# Nanobody mutants on a helical face of Cx9C motif-containing protein 4

How does a binder hold a surface that is greasy in the middle and polar around the edges? The site here is built mostly from helices, with leucines and aromatic rings lying close to acidic, basic and amide side chains. A binder needs hydrophobic groups of the right size for the first kind of surface, and has to avoid stranding polar groups there.

The target is mitochondrial Cx9C motif-containing protein 4 from Agaricomycetes, and the binder is a nanobody, a single antibody domain that reaches its target mainly through three loops, CDR1, CDR2 and CDR3.

Target sequence: MPSKPACQAEACDLQSCLNKHAYQPEKCDTVLRQLYECCDKFHTETSGSGESSACPQHSVVQRWLRNHPKGGA

Starting nanobody: QVQLVESGGGSVQAGGSLRLSCAASGSLSDFITVGWFRQAPGKEREGVAALIIVVGGPYYANSVKGRFTVSLDNAKNTVYLQMNSLKPEDTALYYCAATDGLESVEGSTREYIYWGQGTQVTVSA

This is the structural model for those sequences.
Amino acid sequence: MPSKPACQAEACDLQSCLNKHAYQPEKCDTVLRQLYECCDKFHTETSGSGESSACPQHSVVQRWLRNHPKGGA
Amino acid sequence: QVQLVESGGGSVQAGGSLRLSCAASGSLSDFITVGWFRQAPGKEREGVAALIIVVGGPYYANSVKGRFTVSLDNAKNTVYLQMNSLKPEDTALYYCAATDGLESVEGSTREYIYWGQGTQVTVSA
Repeated sequence: MPSKPACQAEACDLQSCLNKHAYQPEKCDTVLRQLYECCDKFHTETSGSGESSACPQHSVVQRWLRNHPKGGA
Repeated sequence: QVQLVESGGGSVQAGGSLRLSCAASGSLSDFITVGWFRQAPGKEREGVAALIIVVGGPYYANSVKGRFTVSLDNAKNTVYLQMNSLKPEDTALYYCAATDGLESVEGSTREYIYWGQGTQVTVSA
């Protein structure tokens, strides 16, 4: 089977969360983080050479995670 | 730094249409939410529409739902606001803004990091 784009499941989870929480998208911050954590791992594992339609560029992902630490982590 | 520049404002008669553009100097994919706001003279700035970039899901204020449509053109790095069936109460200075967090159309203006200069929309009876 052809491989799916990396992190597509996490992107679908974010879309589902946003549909469930219309007008309160901030309730989906955890799911957004999960997507970006997946993207960070993907970019790290491909040494920055991989691309996925579900993921921003690695530097964008890293900056976002740095600026939004989970519970102080 | 990212700069946002609105264009497309102008004067139209009630029932008319305008399309506003918000062009970014950097990549809009660097942000999570782009919002459109408006401010009429003597009024507080209010949210009109918002688009969550990564999933494309738009939000609209009740006063414009069904008449306004927000969209993204990634190739042109531009967000559009298509305004149809315009009314005199839509007269305002329209701003685009961007943030790296999830926000709805009712989100605080303080959550938005970058702002454009605004483009005037005037709707005459």

Residues are numbered sequentially along each chain. On the target, Leu14, Leu18, Leu32 and Leu35 supply much of the greasy surface, Tyr36 and Trp64 add rings, and Gln15, Glu26, Asp29, Arg63 and His68 bring polarity or charge. Structures and binding effects alike are computed estimates, and only experiments could confirm them.

The starting nanobody is the first reference. The model finds no reliable placement for it on the target, so its contacts can't be read.

## 1. D100N + L102I

Both mutations are in CDR3: D100N swaps an acid for a neutral amide, and L102I reshapes a hydrophobic side chain. The double mutant is predicted to bind worse than the reference. Neither version has a dependable placement, so no contact explains the loss, and the two changes can't be separated. Asp100 and Leu102 stay.

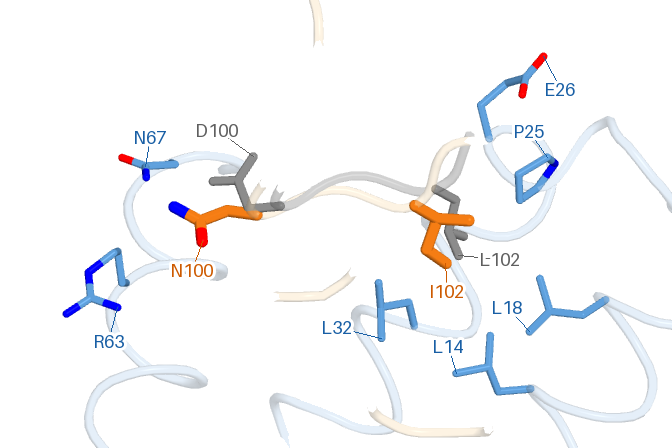
Close-up of D100N and L102I, with the old side chains gray, the new ones orange and target residues, including Leu18, Leu32 and Arg63, blue. Throughout, dashed lines are the polar contacts of just the one model drawn; a bond that most other predictions lack is treated as absent in the text.

## 2. V55W + Y59V + L102H + S104I

Two mutations fall in CDR2, where V55W adds a large ring system and Y59V removes a ring. The other two are in CDR3: L102H brings in a polar ring and S104I replaces a small polar group with a greasy one. This mutant is inferior by the score. The interface is still unresolved, so the loss belongs to the set as a whole. The reference is unchanged.

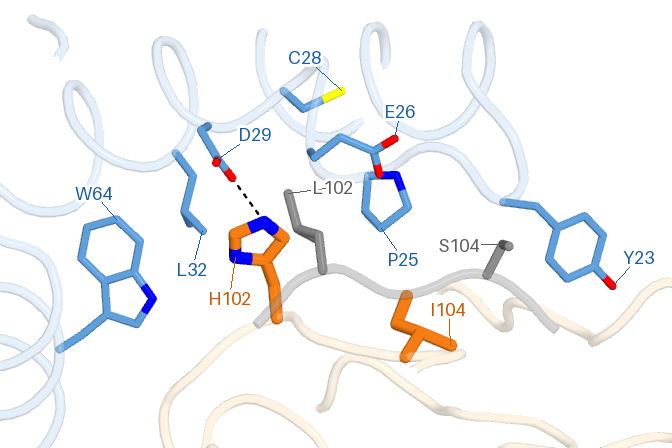
Close-up of L102H and S104I, with target residues including Tyr23, Pro25 and Leu32.

## 3. D100R + L102M

In CDR3, D100R reverses a charge, while L102M trades a branched hydrophobic side chain for a longer, more flexible one. Predicted affinity is lower than the reference's. Reversing a charge is a drastic change, but with no trustworthy pose before or after, the contacts can't say whether it matters more than the methionine. Neither mutation is kept.

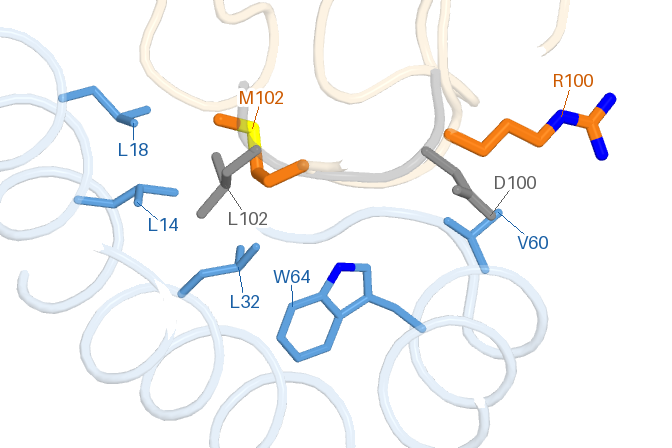
Close-up of D100R and L102M, the old binder laid onto the new pose, with target residues including Leu18, Val60 and Trp64.

## 4. E103T

This single CDR3 mutation replaces a charged glutamate with a smaller, neutral threonine. Predicted binding is about level with the reference. The side chain's charge therefore seems to count for little here, though the unsettled placement leaves that tentative. Glu103 remains in the reference.

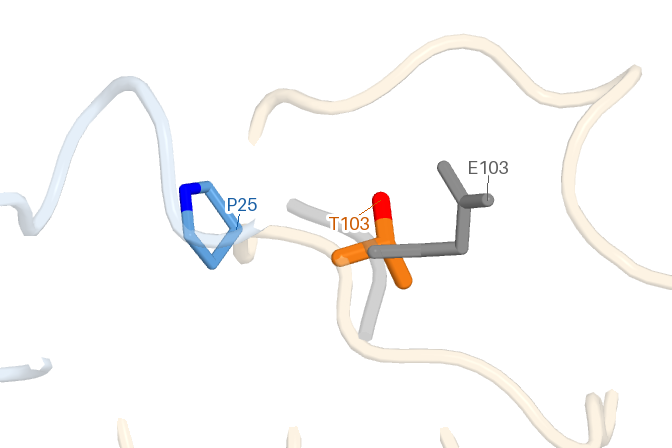
Close-up of E103T beside the target's Pro25.

## 5. L102D

Here a single mutation puts an acid where CDR3 had a leucine. It is predicted to diminish binding. With nothing else changed, the loss can be assigned to position 102, even though no contact is reliably modelled. A likely reason is that a charged group is a poor substitute for a greasy one. Leu102 stays.

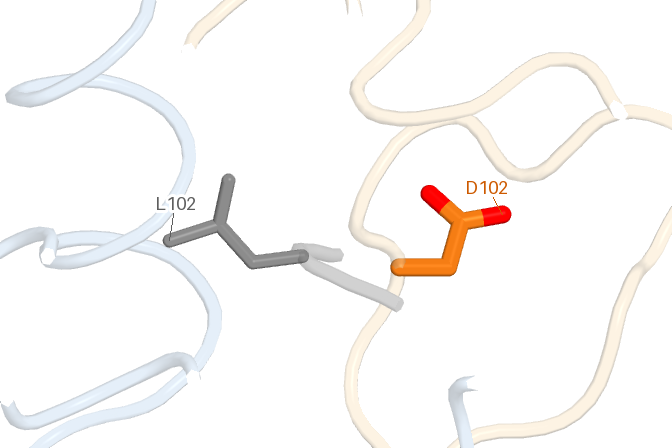
Close-up of L102D, the old binder laid onto the new pose, with no target residue close enough to be drawn.

## 6. D30Y + G57T

D30Y puts an aromatic ring in CDR1 in place of an acid, and G57T gives a bare glycine in CDR2 a small side chain. The result is a large predicted gain over the reference. The model now settles on an interface: the binder's Tyr30 rests against the target's Val60, and Thr57 sits against Leu18. Both changes add side-chain surface, which may help fix the binder in place, but the pair doesn't show which one matters more. Tyr30 and Thr57 are carried forward.

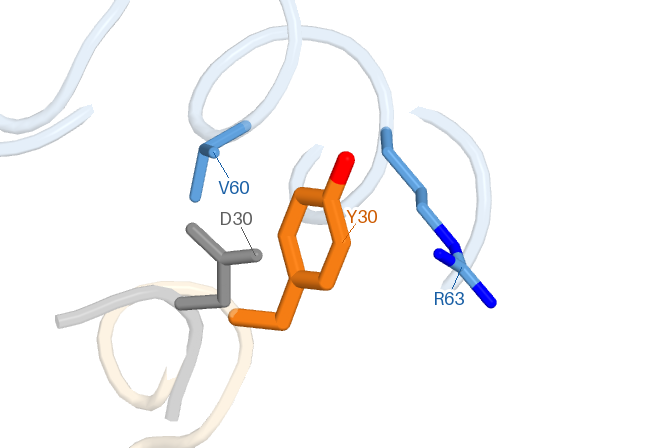
Close-up of D30Y, with the target's Val60 and Arg63.

## 7. I52V

This CDR2 mutation trims a hydrophobic side chain slightly. The mutant is superior by the score, and the mutation is kept. Val52 still contacts the target's Leu18, as Ile52 did. Around it, the binder's Tyr59 gains a hydrogen bond to the backbone of Leu18 and Leu102 now reaches Leu18, while Tyr59, Lys65 and Ser104 give up contacts with Tyr23. The smaller side chain may simply allow a better fit among its neighbors.

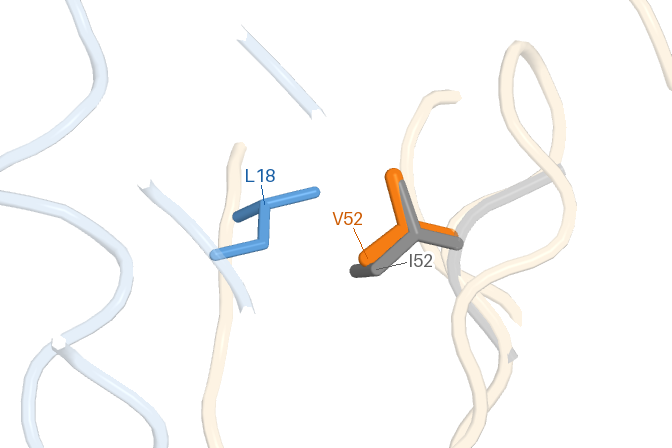
Close-up of I52V against the target's Leu18.

## 8. Y59T + L102G

Y59T replaces a CDR2 ring with a small polar group, and L102G strips a CDR3 side chain away entirely. Predicted affinity is far lower. In the reference, Tyr59 bonds to the backbone of the target's Leu18 and lies against Ala22 and Pro25, while Leu102 touches Leu18, Pro25, Cys28 and Leu32. None of these contacts is reliably modelled in the mutant. Losing two sizable side chains probably empties much of the interface, though their shares can't be separated. The reference stands.

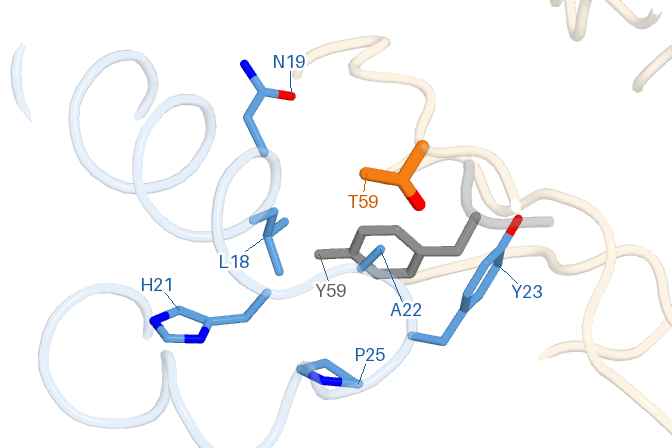
Close-up of Y59T, with target residues including Leu18, Ala22 and Pro25.

## 9. I32V

This mutation shortens a hydrophobic side chain in CDR1. On its own, it brings a predicted loss. Ile32 touches the target's Leu32, Tyr36 and Trp64, whereas Val32 keeps only Leu32. The smaller side chain likely covers less of the aromatic surface. Ile32 is retained.

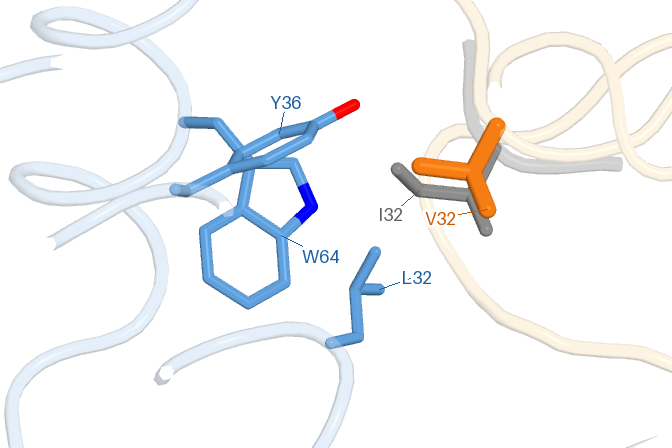
Close-up of I32V, with the target's Leu32, Tyr36 and Trp64.

## 10. S29M + Y30Q + I32L + E103Y

Three mutations crowd into CDR1: S29M adds a long hydrophobic side chain, Y30Q exchanges a ring for an amide, and I32L moves a branch point. The fourth, E103Y, puts a ring in CDR3. The mutant is predicted to bind much worse. Met29 gains only light contacts, with Ser53, Cys55 and Pro56 among them. Gln30 has a looser hold on Val60 and Arg63 than Tyr30 had, Leu32 loses Tyr36 and Trp64, and Tyr103 still only grazes Pro25. The binder's Asp100 also loses its contact with His68. Weaker aromatic and hydrophobic contact in CDR1 may contribute, but no single mutation can be blamed. All four are dropped.

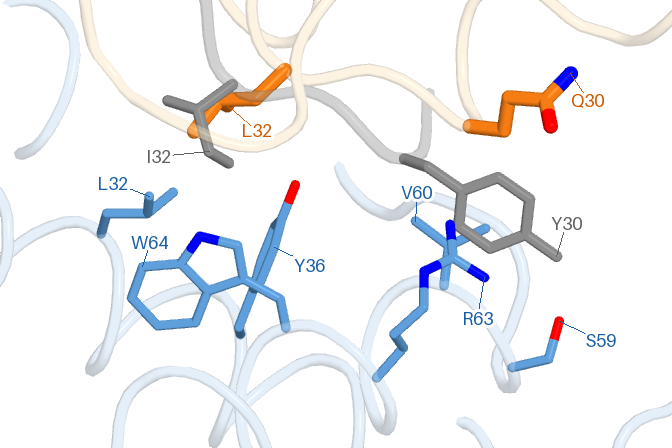
Close-up of Y30Q and I32L, with target residues including Tyr36, Val60, Arg63 and Trp64.

## 11. D100T + S104R

Both mutations are in CDR3: D100T removes a negative charge, and S104R replaces a small side chain with a long, positive one. Together they sharply diminish predicted binding. In the reference, Asp100 hydrogen-bonds to His68, makes a backbone hydrogen bond to Trp64, and Ser104 nestles against Tyr23 and Pro25. Neither replacement has a reliable contact. Arginine's bulk may not suit the space that serine filled, but the paired change leaves this open. Asp100 and Ser104 stay.

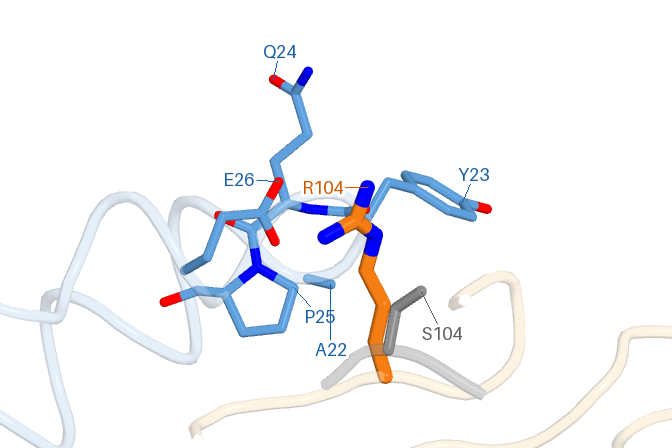
Close-up of S104R, the variant laid onto the earlier design's pose, with target residues including Tyr23 and Pro25.

## 12. L102S

A single CDR3 mutation swaps leucine for a small, polar serine. The predicted loss is large. Leu102's contacts with the target's Leu18, Pro25, Cys28 and Leu32 all disappear, and Ser102 has no dependable contact of its own. Serine is probably too short and too polar to replace leucine against this greasy patch. The reference keeps Leu102.

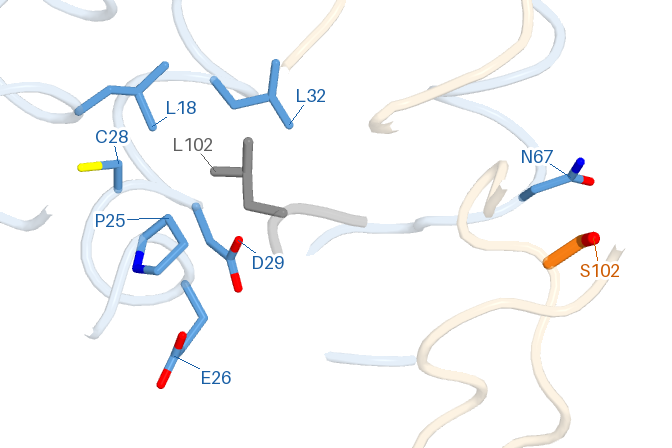
Close-up of L102S, the variant laid onto the earlier design's pose, with target residues including Leu18, Cys28 and Leu32.

## 13. G56S + G101R

Two glycines gain side chains: G56S adds a small polar one in CDR2, and G101R a long, positive one in CDR3. The double mutant is predicted to bind better, and both mutations are carried forward. The contacts don't account for it. Ser56 makes no lasting contact with the target, Arg101 only brushes Ala73, and Ile32 even loses Tyr36.

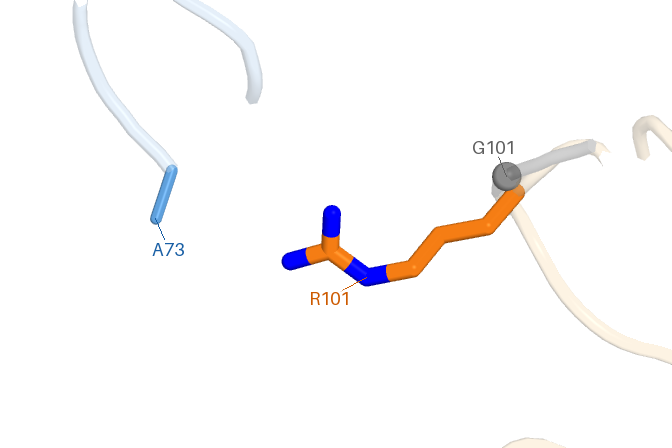
Close-up of G101R near the target's Ala73.

## 14. S29I + Y30N + V52S + R101S

In CDR1, S29I adds a greasy side chain and Y30N removes a ring. V52S makes a hydrophobic CDR2 position polar, and R101S shortens the recently added CDR3 arginine. Predicted binding falls steeply. Ile29 gains Pro56 and Ile32 regains Tyr36, but Asn30 only skims Val60 and Arg63, and Ser52 has just a faint contact with Leu18. Nearby, Val54 loses Leu35, and Tyr59 loses Pro25 and its bond to the Leu18 backbone. Polar serine may suit Leu18 poorly, though four simultaneous changes prevent a firm assignment. None is kept.

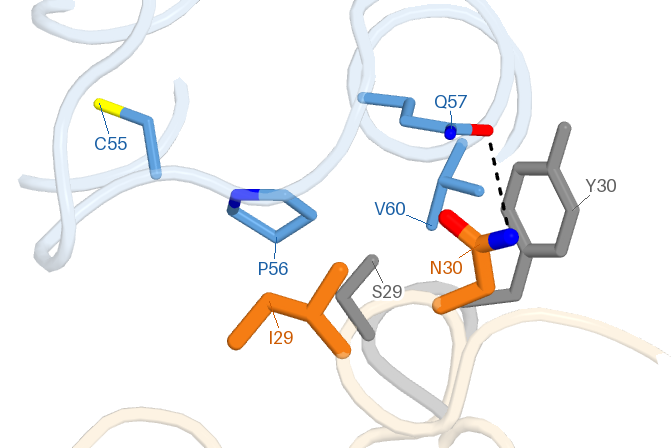
Close-up of S29I and Y30N, the old binder laid onto the new pose, with target residues including Pro56 and Val60.

## 15. L102V

This CDR3 mutation stays hydrophobic but makes the side chain shorter. Even so, the mutant is far inferior by the score. Val102 keeps Pro25 but loses Leu18, Cys28 and Leu32. Asp100 also gives up a backbone hydrogen bond to His68, and Ser104 its contact with Tyr23; a regained contact between Ile32 and Tyr36 doesn't compensate. Valine is probably too small to span the patch. Leu102 stays again.

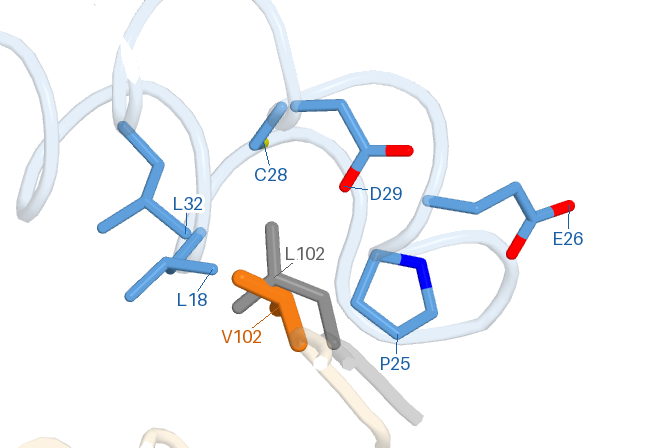
Close-up of L102V, with target residues including Leu18, Pro25, Cys28 and Leu32.

## 16. Y30D + I32V + E103P + Y112W

In CDR1, Y30D restores the starting aspartate and I32V trims a hydrophobic side chain. In CDR3, E103P introduces a rigid proline and Y112W a larger ring system. This combination is predicted to boost binding, and all four mutations enter the reference. The contacts are mixed. Asp30 holds Val60 and Arg63 more loosely than Tyr30 did, Val32 keeps Leu32 but loses Trp64, Pro103 still only skims Pro25, and Trp112 has no steady contact. Elsewhere, Thr57 gains a hydrogen bond to Gln15 and Val54 reaches Cys55, while Tyr59 loses its bond to the Leu18 backbone. These shifts don't clearly explain the gain or identify its source.

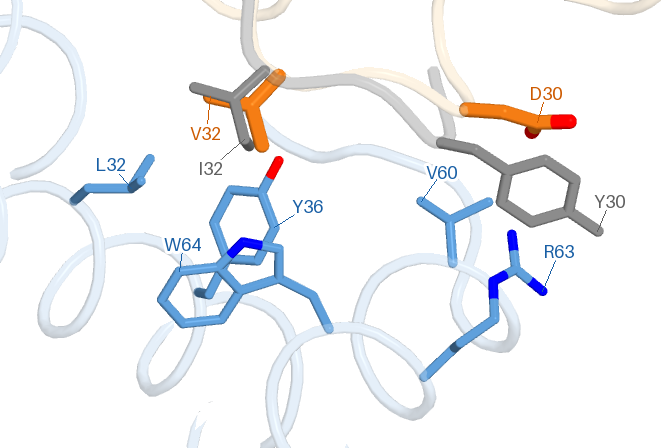
Close-up of Y30D and I32V, with target residues including Leu32, Val60, Arg63 and Trp64.

## 17. L102Y + P103L

Next to each other in CDR3, L102Y introduces a bulky ring with a polar tip, and P103L replaces a rigid residue with a flexible, greasy one. A large predicted loss follows. Leu102's contacts with Pro25, Cys28 and Leu32 vanish, as does its backbone-to-backbone hydrogen bond with Glu26. Pro103's light touch on Pro25 goes too. Tyrosine may be too large for leucine's place, but the neighboring mutation clouds the verdict. The reference is unchanged.

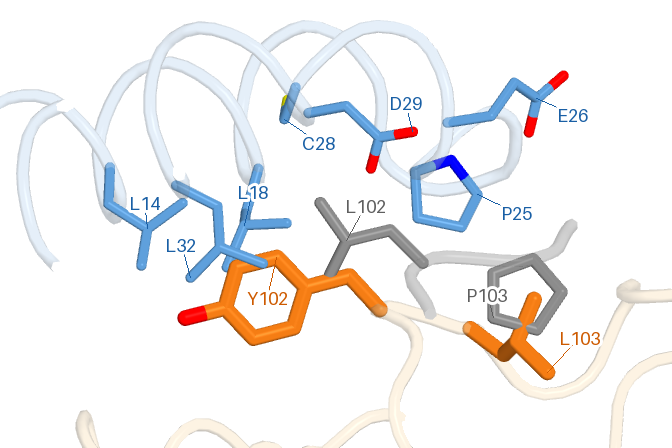
Close-up of L102Y and P103L, with target residues including Pro25, Glu26, Cys28 and Leu32.

## 18. L102R

This single CDR3 mutation replaces leucine with a long, positively charged side chain. It is predicted to bind far worse. Arg102 finds the acidic Asp29, and Asp100 forms a salt bridge with Arg63, yet Leu102's contacts with Pro25, Cys28 and Leu32 are gone, along with its bond to Glu26. Thr57 and Asn62 also lose their hydrogen bonds to Gln15 and Tyr23. The new charged contacts apparently don't repay the lost hydrophobic ones. Leu102 remains.

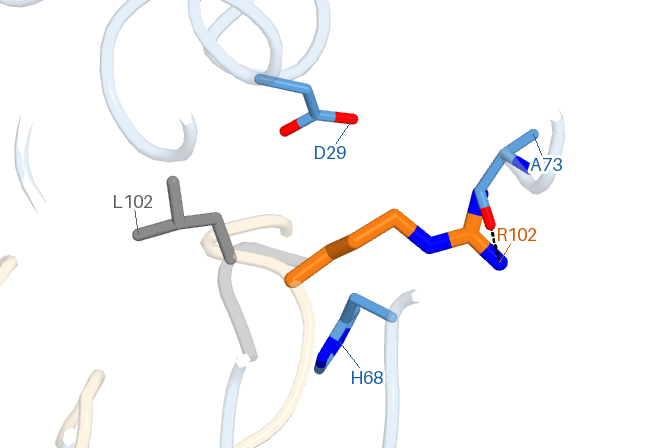
Close-up of L102R, the old binder laid onto the new pose, with the target's Asp29, His68 and Ala73.

## The design that comes out on top

The best design by prediction is the mutant from trial 16. Relative to the start, it carries I32V, I52V, G56S, G57T, G101R, E103P and Y112W, with Asp30 back in place. Its predicted gain over the starting nanobody is large, and its modelled interface is now well defined.

Final design: QVQLVESGGGSVQAGGSLRLSCAASGSLSDFVTVGWFRQAPGKEREGVAALVIVVSTPYYANSVKGRFTVSLDNAKNTVYLQMNSLKPEDTALYYCAATDRLPSVEGSTREWIYWGQGTQVTVSA

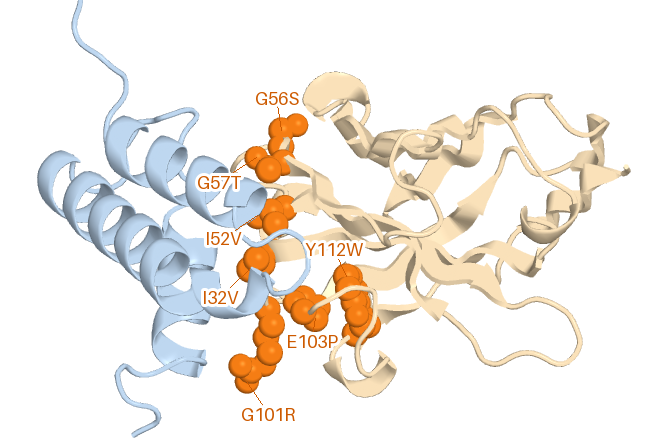
The whole final complex, with the target pale blue, the binder pale orange and the side chains that differ from the start shown as orange spheres.

## What this target wants from a binder

The clearest preference is for leucine at position 102, facing the target's Pro25, Cys28 and Leu32. Every replacement tried there is predicted to bind worse. Aspartate, serine, valine and arginine each do so alone, so polarity, charge and even a modest loss of size all look costly. The other replacements came with further mutations and are weaker evidence.

CDR2 favors compact hydrophobic side chains. Val52 against Leu18 has the best support, since I52V helps on its own. Val54 meets Leu35, Cys55 and Pro56, and Val55 meets Ala11 and Leu14. Thr57 adds contact with Leu18 and a hydrogen bond to Gln15. Tyr59 covers Ala22 and Pro25, and both mutants that lack its ring score lower, though always with other changes present.

At the polar edge, the predictions favor keeping Asp100 near Trp64 and His68, and a small Ser104 beside Tyr23. Their replacements were only tested in combinations, so this is advice to be cautious, not a rule.

CDR1 depends more on context. I32V loses alone but belongs to a later combination that gains, and position 30 appears in gaining mutants as both tyrosine and aspartate. Position 103 tolerates threonine, and proline is part of the best design. Here it makes sense to test changes singly and again in the current best background, while leaving Leu102 alone.